Side-chain changes in a minibinder against a metallo-beta-lactamase domain

The starting design was a 66-residue minibinder that laid two helices, joined by a loop, against metallo-beta-lactamase domain-containing protein 1 from an Actinomycetes bacterium. All structures and binding outcomes described here were computed, not measured.

Target sequence: MAELHVLSEGYVREDGERVASTVTFVRDGGALIVIDPGMVASRERILEPLAALGVRPEDVTDVVLSHHHPDHAMHAGLFASARVHDHWAWYRGDRWAEREAEGFHLGPDVWLMGTPGHTAEDVSTVVRTAQGLVVCTHLWWDASGPAEDPLAEDPRALHASRARVLSLPELARIVPGHGPAFTPGPGTPS

Starting design: GKFTEKEKRRLKYMMYISMIYMYEDLYEAAEEEDGELSEEEVQQLYRMIQRMYQQMQEQLERILEQ

Folding the sequences together gives this model.
Amino acid sequence: MAELHVLSEGYVREDGERVASTVTFVRDGGALIVIDPGMVASRERILEPLAALGVRPEDVTDVVLSHHHPDHAMHAGLFASARVHDHWAWYRGDRWAEREAEGFHLGPDVWLMGTPGHTAEDVSTVVRTAQGLVVCTHLWWDASGPAEDPLAEDPRALHASRARVLSLPELARIVPGHGPAFTPGPGTPS
Amino acid sequence: GKFTEKEKRRLKYMMYISMIYMYEDLYEAAEEEDGELSEEEVQQLYRMIQRMYQQMQEQLERILEQ
Repeated sequence: MAELHVLSEGYVREDGERVASTVTFVRDGGALIVIDPGMVASRERILEPLAALGVRPEDVTDVVLSHHHPDHAMHAGLFASARVHDHWAWYRGDRWAEREAEGFHLGPDVWLMGTPGHTAEDVSTVVRTAQGLVVCTHLWWDASGPAEDPLAEDPRALHASRARVLSLPELARIVPGHGPAFTPGPGTPS
Repeated sequence: GKFTEKEKRRLKYMMYISMIYMYEDLYEAAEEEDGELSEEEVQQLYRMIQRMYQQMQEQLERILEQ
């Protein structure tokens, strides 16, 4: 079973003038994974919670970018030893390796899922925990949705991807792009 | 066109990775010059990089569609 820790809760504040990604850490055996190390008020908002978990930046094995908007990616450079993943590939040092994101495992209990909508190339991370599945995803900014993502490149694909995630057996929690983790339910925008 | 789909994806990925490392270098240079950045200084750096991303992505898309 994997452990999941939200390092920094994201937000959209002041009518979009202040934006931060939700930054998440996952441990699954030897896999030490940071998801969406993007815009935060300072890099200490990422580094201090990691240090409290006994994790140095050089220990991180993988970074996952849900998509390439800078607010989700800008601090990926803190993790110089990591494979940096997007939908199409991972990159580390002078190596670039294509692979299918759908079903790609970073550890026994952590895998990627293609979830287009906000961008054509969005990827979500599925984490099997003792409490059920947690999906780290930009399909929702926060628990309220929004119902219609005004920045989505393909709204029909976004709603199809939301439906696919909400249909996952044992889905327990969603970690959204710009808010705290939440429990999906009948009121969750689909 | 000039580029296969695989080549287009590789070029986009290399552009994105280059921007991540450029941001890291700019952040470190600013800290060396002025010390620890305030939250407002980090927001200003973010907005600058976001504008650069948009401009470069638009230019790359035009090149790839020729």

The binder's first helix ran from the target's strand residues Y91, W96 and E98, along the helical stretch from A73 to G77, to R43. Its second helix covered the target's M39, P70 and M74 and formed salt bridges with R18 and R45. Each mutant was made from, and compared with, the best design so far.

The first mutant, E39D with E40Y, was predicted to bind worse. In the binder's second helix, E39 had paired with the target's R45 and E40 with its R18. Aspartate has a shorter reach and tyrosine has no charge, so both bridges may have suffered, but the mutant could not be placed reliably on the target.

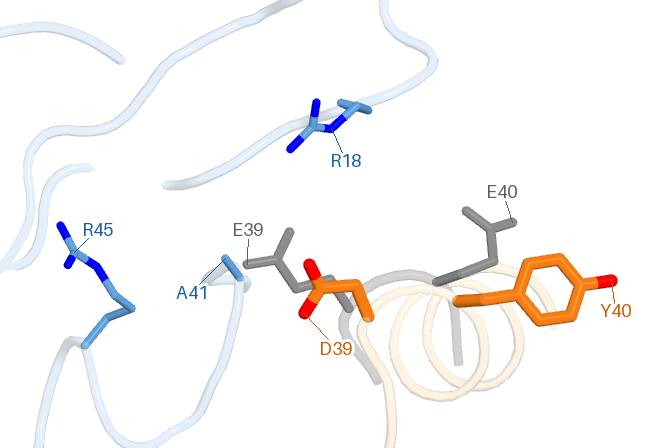
E39D and E40Y near the target's R18, A41 and R45, with old side chains gray, new ones orange and target residues blue. Dashes in these pictures mark polar contacts in a single prediction; the text goes by what most predictions agree on, which may be fewer bonds.

K6V with Y46F left computed binding about the same, and was not kept. Valine in the first helix gave up lysine's salt bridge to the target's E98, while phenylalanine in the second retained tyrosine's packing on the target's M39, P70, D71 and M74. Neither that bridge nor the hydroxyl seemed essential here.

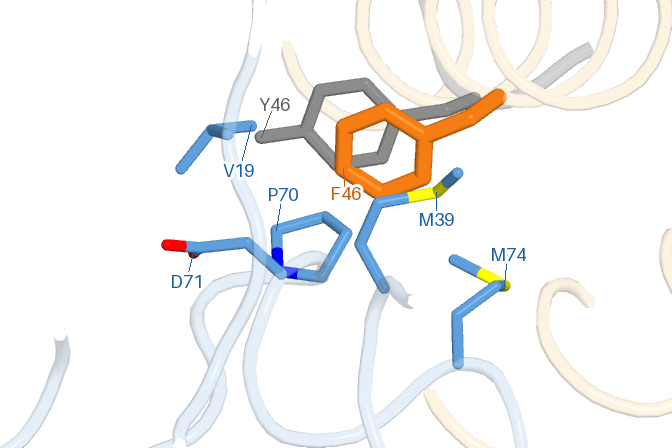
Y46F beside the target's M39, P70, D71 and M74.

Predicted affinity fell with R9H and Q43K. The binder's R9 had lain against the target's W88, a contact the shorter histidine might not reproduce. Its Q43 had only brushed the target around R18, where lysine would bring a like charge. Both explanations are tentative, since no dependable pose emerged.

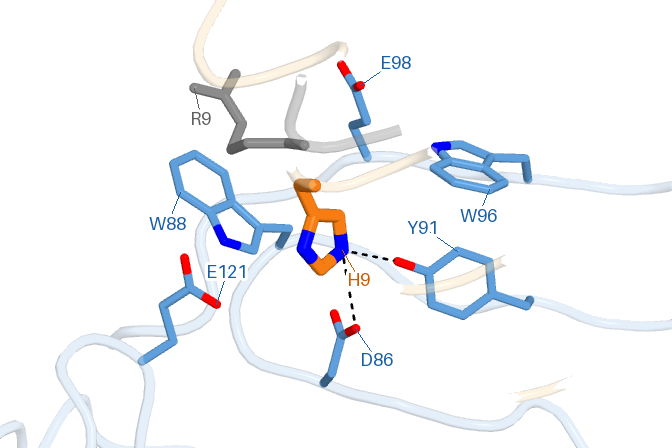
R9H with the target's W88, W96 and E98.

E39L and Q43F were predicted to destabilize the complex. Leucine could not replace the binder's salt bridge to the target's R45, and phenylalanine put a bulky ring near the target's charged E17 and R18. How this mutant would sit remained uncertain.

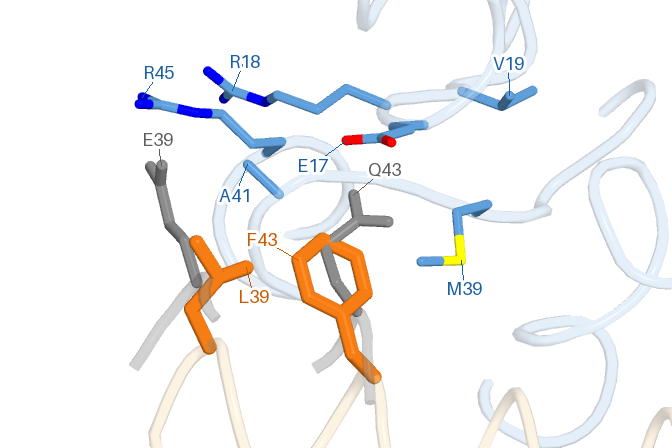
Q43F and E39L near the target's R18, M39, A41 and R45.

The mutant carrying Y23E and I49T was predicted to bind far more weakly. The binder's Y23 and I49, one from each helix, had both packed on the target's M74, and Y23 had also hydrogen-bonded to its H75. No reliable pose was found, but a carboxylate and a small polar side chain would plausibly make poor cover for methionine.

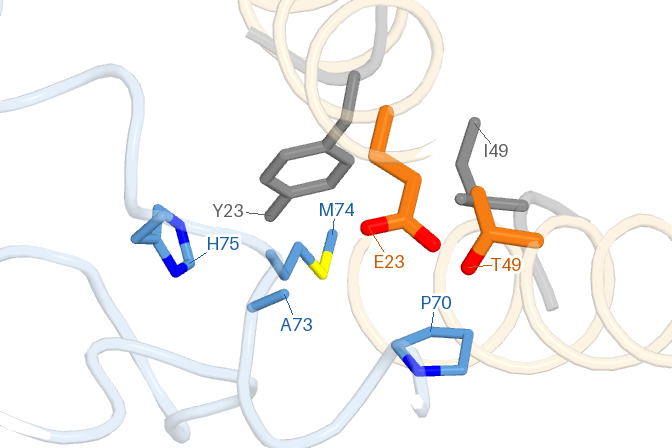
Y23E and I49T around the target's M74 and H75.

With R10F and Y27D, computed binding went down sharply. In the first helix, R10 had rested on the target's W96 and Y27 on its R43. Although aspartate might seem a natural partner for arginine, it offers much less packing surface than a ring. Without a trustworthy structure, neither substitution could be singled out.

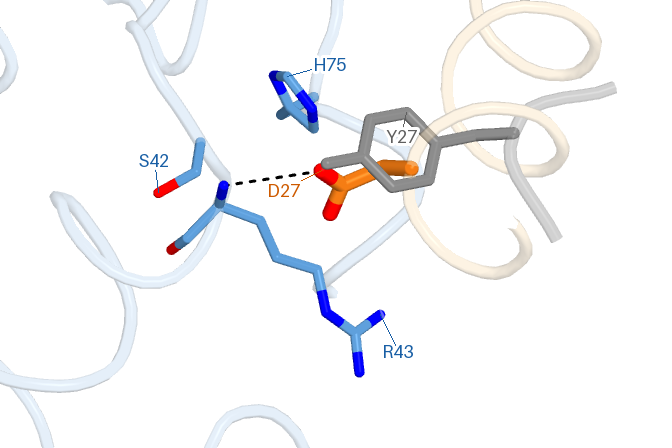
Y27D beside the target's S42, R43 and H75.

Y13A with Y27K was predicted to bind about as well as the starting design, which remained the best design so far. Alanine lost the binder's hydrogen bonding to the backbone of the target's V84 and Y91 but still touched Y91 and W96. Lysine lay against the target's R43 despite their like charges. The pose shifted, and new contacts, including a salt bridge from the binder's K12 to the target's E121, may have offset the losses.

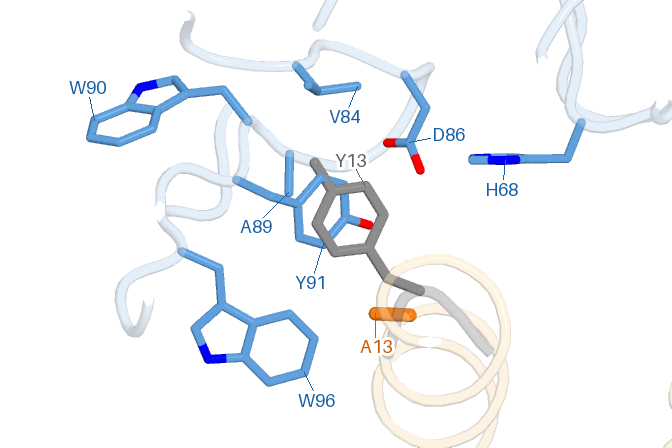
Y13A among the target's V84, D86, Y91 and W96.

M14V and E39Y together were predicted to bind worse. The binder's M14 had made no lasting contact, whereas replacing E39 again removed the charge facing the target's R45. That loss was the more obvious suspect, though the mutant's placement was unresolved.

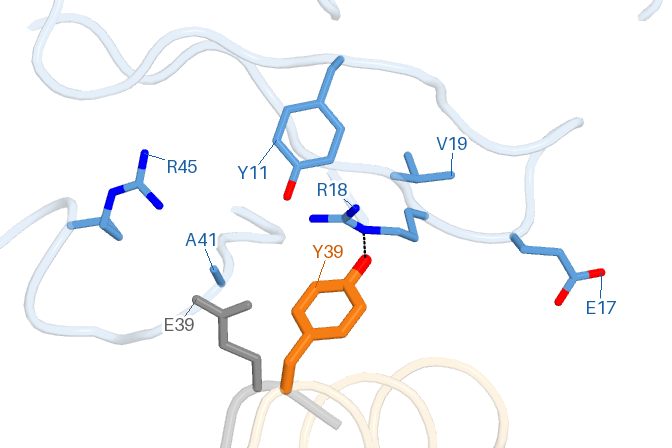
E39Y near the target's A41 and R45.

For K6E with I20G, predicted affinity fell. Glutamate would face a like charge in the target's E98. Glycine removed the side chain that had packed on the target's A73 and A76, and it also tends to weaken helices. Either could have contributed, and there was no credible pose to distinguish them.

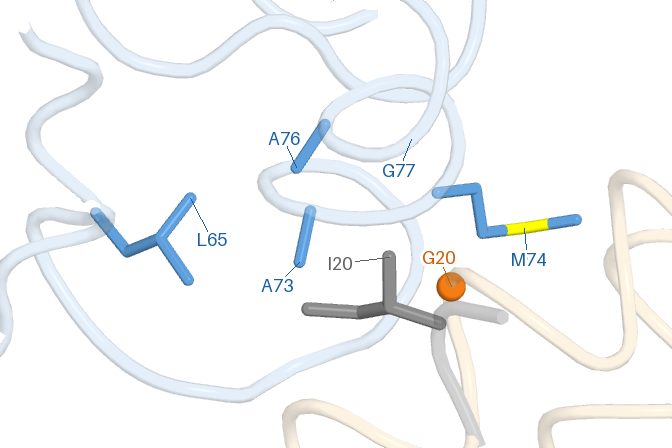
I20G, laid onto the earlier design's pose, near the target's L65, A73 and A76.

E28W with E39N was predicted to destabilize the complex severely, and gave no settled pose. The binder's E28 had only grazed the target's R43, while asparagine at 39 could not form a salt bridge with its R45. All four replacements of E39 had accompanied weaker predicted binding, suggesting that glutamate's length and charge both mattered, although none was tested alone.

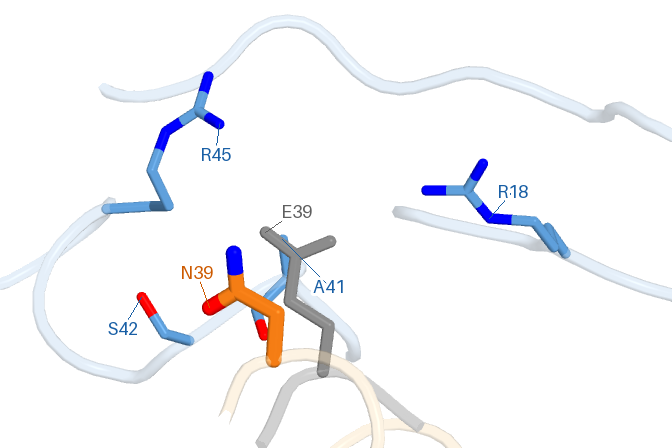
E39N near the target's A41, S42 and R45.

The mutant with Y21F and Y27F was predicted to bind far more tightly, and became the best design so far. Each substitution removed a hydroxyl from the first helix. F21 stayed on the target's G77, while the ring at 27 moved from the target's R43 to its M74 and H75. A less polar ring may have settled more readily on that patch. Contacts also rearranged elsewhere, with the binder's Y13 reaching the target's W88 and E121, and its Y23 losing the hydrogen bond to H75.

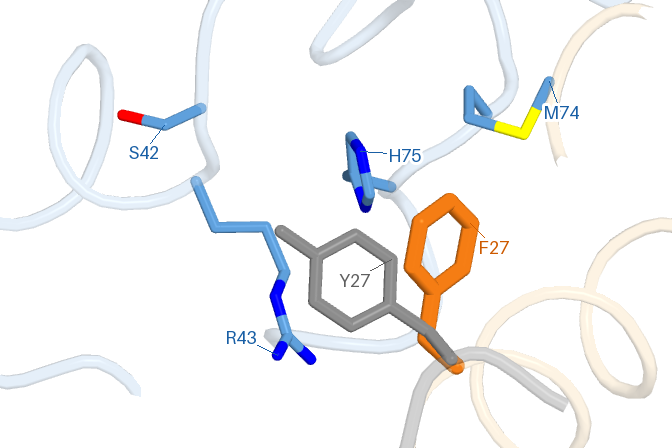
Y27F with the target's R43, M74 and H75.

Adding I20Y and Q50I raised predicted affinity, and both were carried forward. Tyrosine kept isoleucine's contacts with the target's A73 and A76, extended to L65 and H68, and hydrogen-bonded to H68. It appeared to fill space that isoleucine had left open. In the second helix, Q50 had by now been resting on the target's M39, and I50 covered both M39 and P70, nonpolar neighbors suited to it. Either substitution could have supplied the gain.

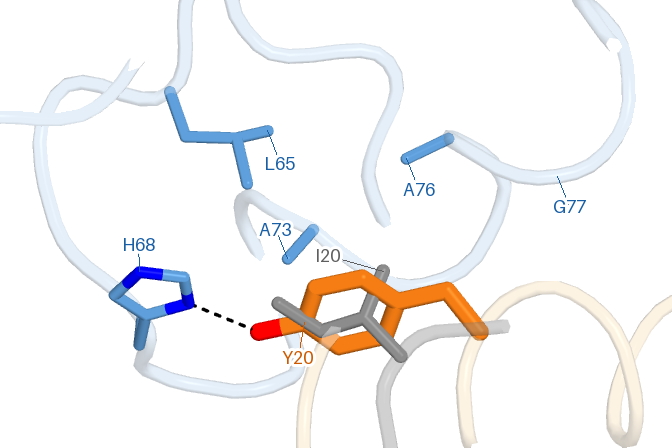
I20Y among the target's L65, H68, A73 and A76.

Y13L with F27Y was predicted to bind much worse. The binder's Y13 had been packing on the target's H68, W88 and Y91 and hydrogen-bonding to E121, whereas leucine touched only Y91 and W96. Tyrosine at 27 kept the packing on the target's R43 and H75 and even added a hydrogen bond to the R43 backbone. Losing Y13's contacts may have been costly in this pose, but alanine had been tolerated there earlier, so the restored hydroxyl at 27 was also a suspect.

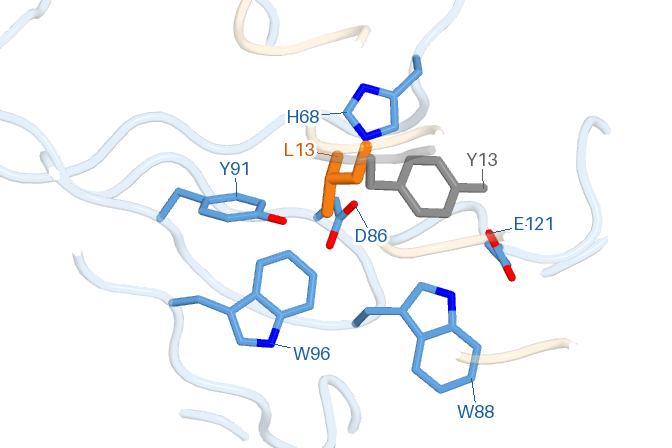
Y13L with the target's H68, W88, Y91, W96 and E121.

Computed binding dropped steeply with Y46S and I49N. The binder's Y46 had come to pack on the target's M39, M74 and H75, with hydrogen bonds to H75 and the V40 backbone. Serine retained only the M39 contact. Asparagine at 49 still touched the target's M74, but with a polar amide. As with Y23E and I49T, poorer nonpolar cover of that methionine was a likely cause.

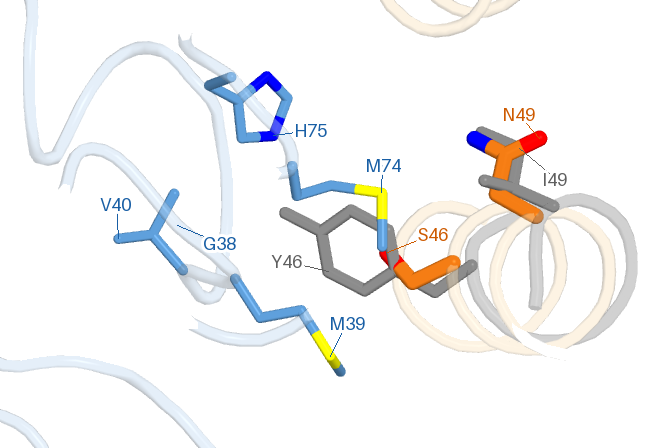
Y46S and I49N near the target's M39, V40, M74 and H75.

V42T and Y53H were predicted to stabilize the complex, and this mutant became the best design so far. In the second helix, valine had scarcely reached the target's loop from V40 to S42, while threonine packed on S42, perhaps a better polar match. Histidine kept tyrosine's contact with the target's P70. The binder's Y20 also gained a hydrogen bond to the backbone of the target's H68. These modest changes did not reveal which substitution helped.

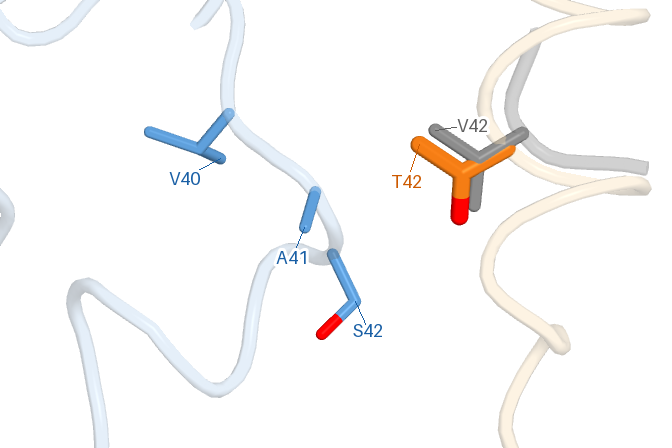
V42T beside the target's V40, A41 and S42.

F21Y with S38T made no clear difference to predicted affinity, and was not kept. Tyrosine held phenylalanine's contacts with the target's G77 and A80 but lost F79, and the binder's loop residue 38 made no sustained contact in either form. This tolerance hinted that Y27F had mattered more than Y21F in their earlier joint gain.

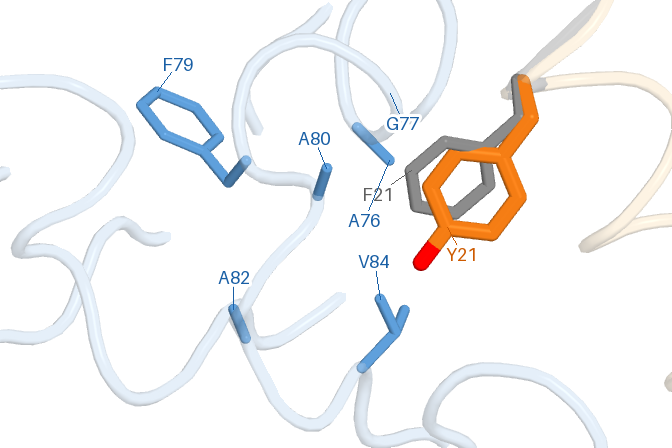
F21Y near the target's G77, F79 and A80.

The best design overall carried I20Y, Y21F, Y27F, V42T, Q50I and Y53H. It had a confidently modelled interface and was predicted to bind far better than the starting design.

Final design: GKFTEKEKRRLKYMMYISMYFMYEDLFEAAEEEDGELSEEETQQLYRMIIRMHQQMQEQLERILEQ

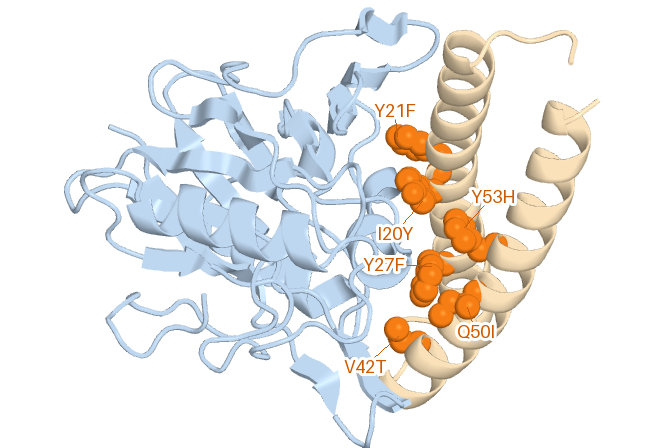
The whole final complex, with the target pale blue, the binder pale orange and the side chains that differ from the start as orange spheres.

Against this target, the predictions favored broad aromatic and nonpolar cover of M39, M74 and H75, supplied by the binder's Y23, F27, Y46 and I49. They favored tyrosine at binder position 20, reaching the target's L65 and H68, and accepted either phenylalanine or tyrosine at 21, over its G77. The best design also kept Y13 against the target's W88 and E121, and placed T42 on its S42 and H53 on its P70. Around this core, the binder's E24, E31, E39 and E40 paired with the target's R43, R45 and R18, with the strongest case for retaining E39.

The changes to avoid, as far as paired substitutions could show, were replacing E39, putting small polar or charged side chains over the target's M74, and setting glycine or a clashing charge into the binder's first helix at 20 or 6, respectively.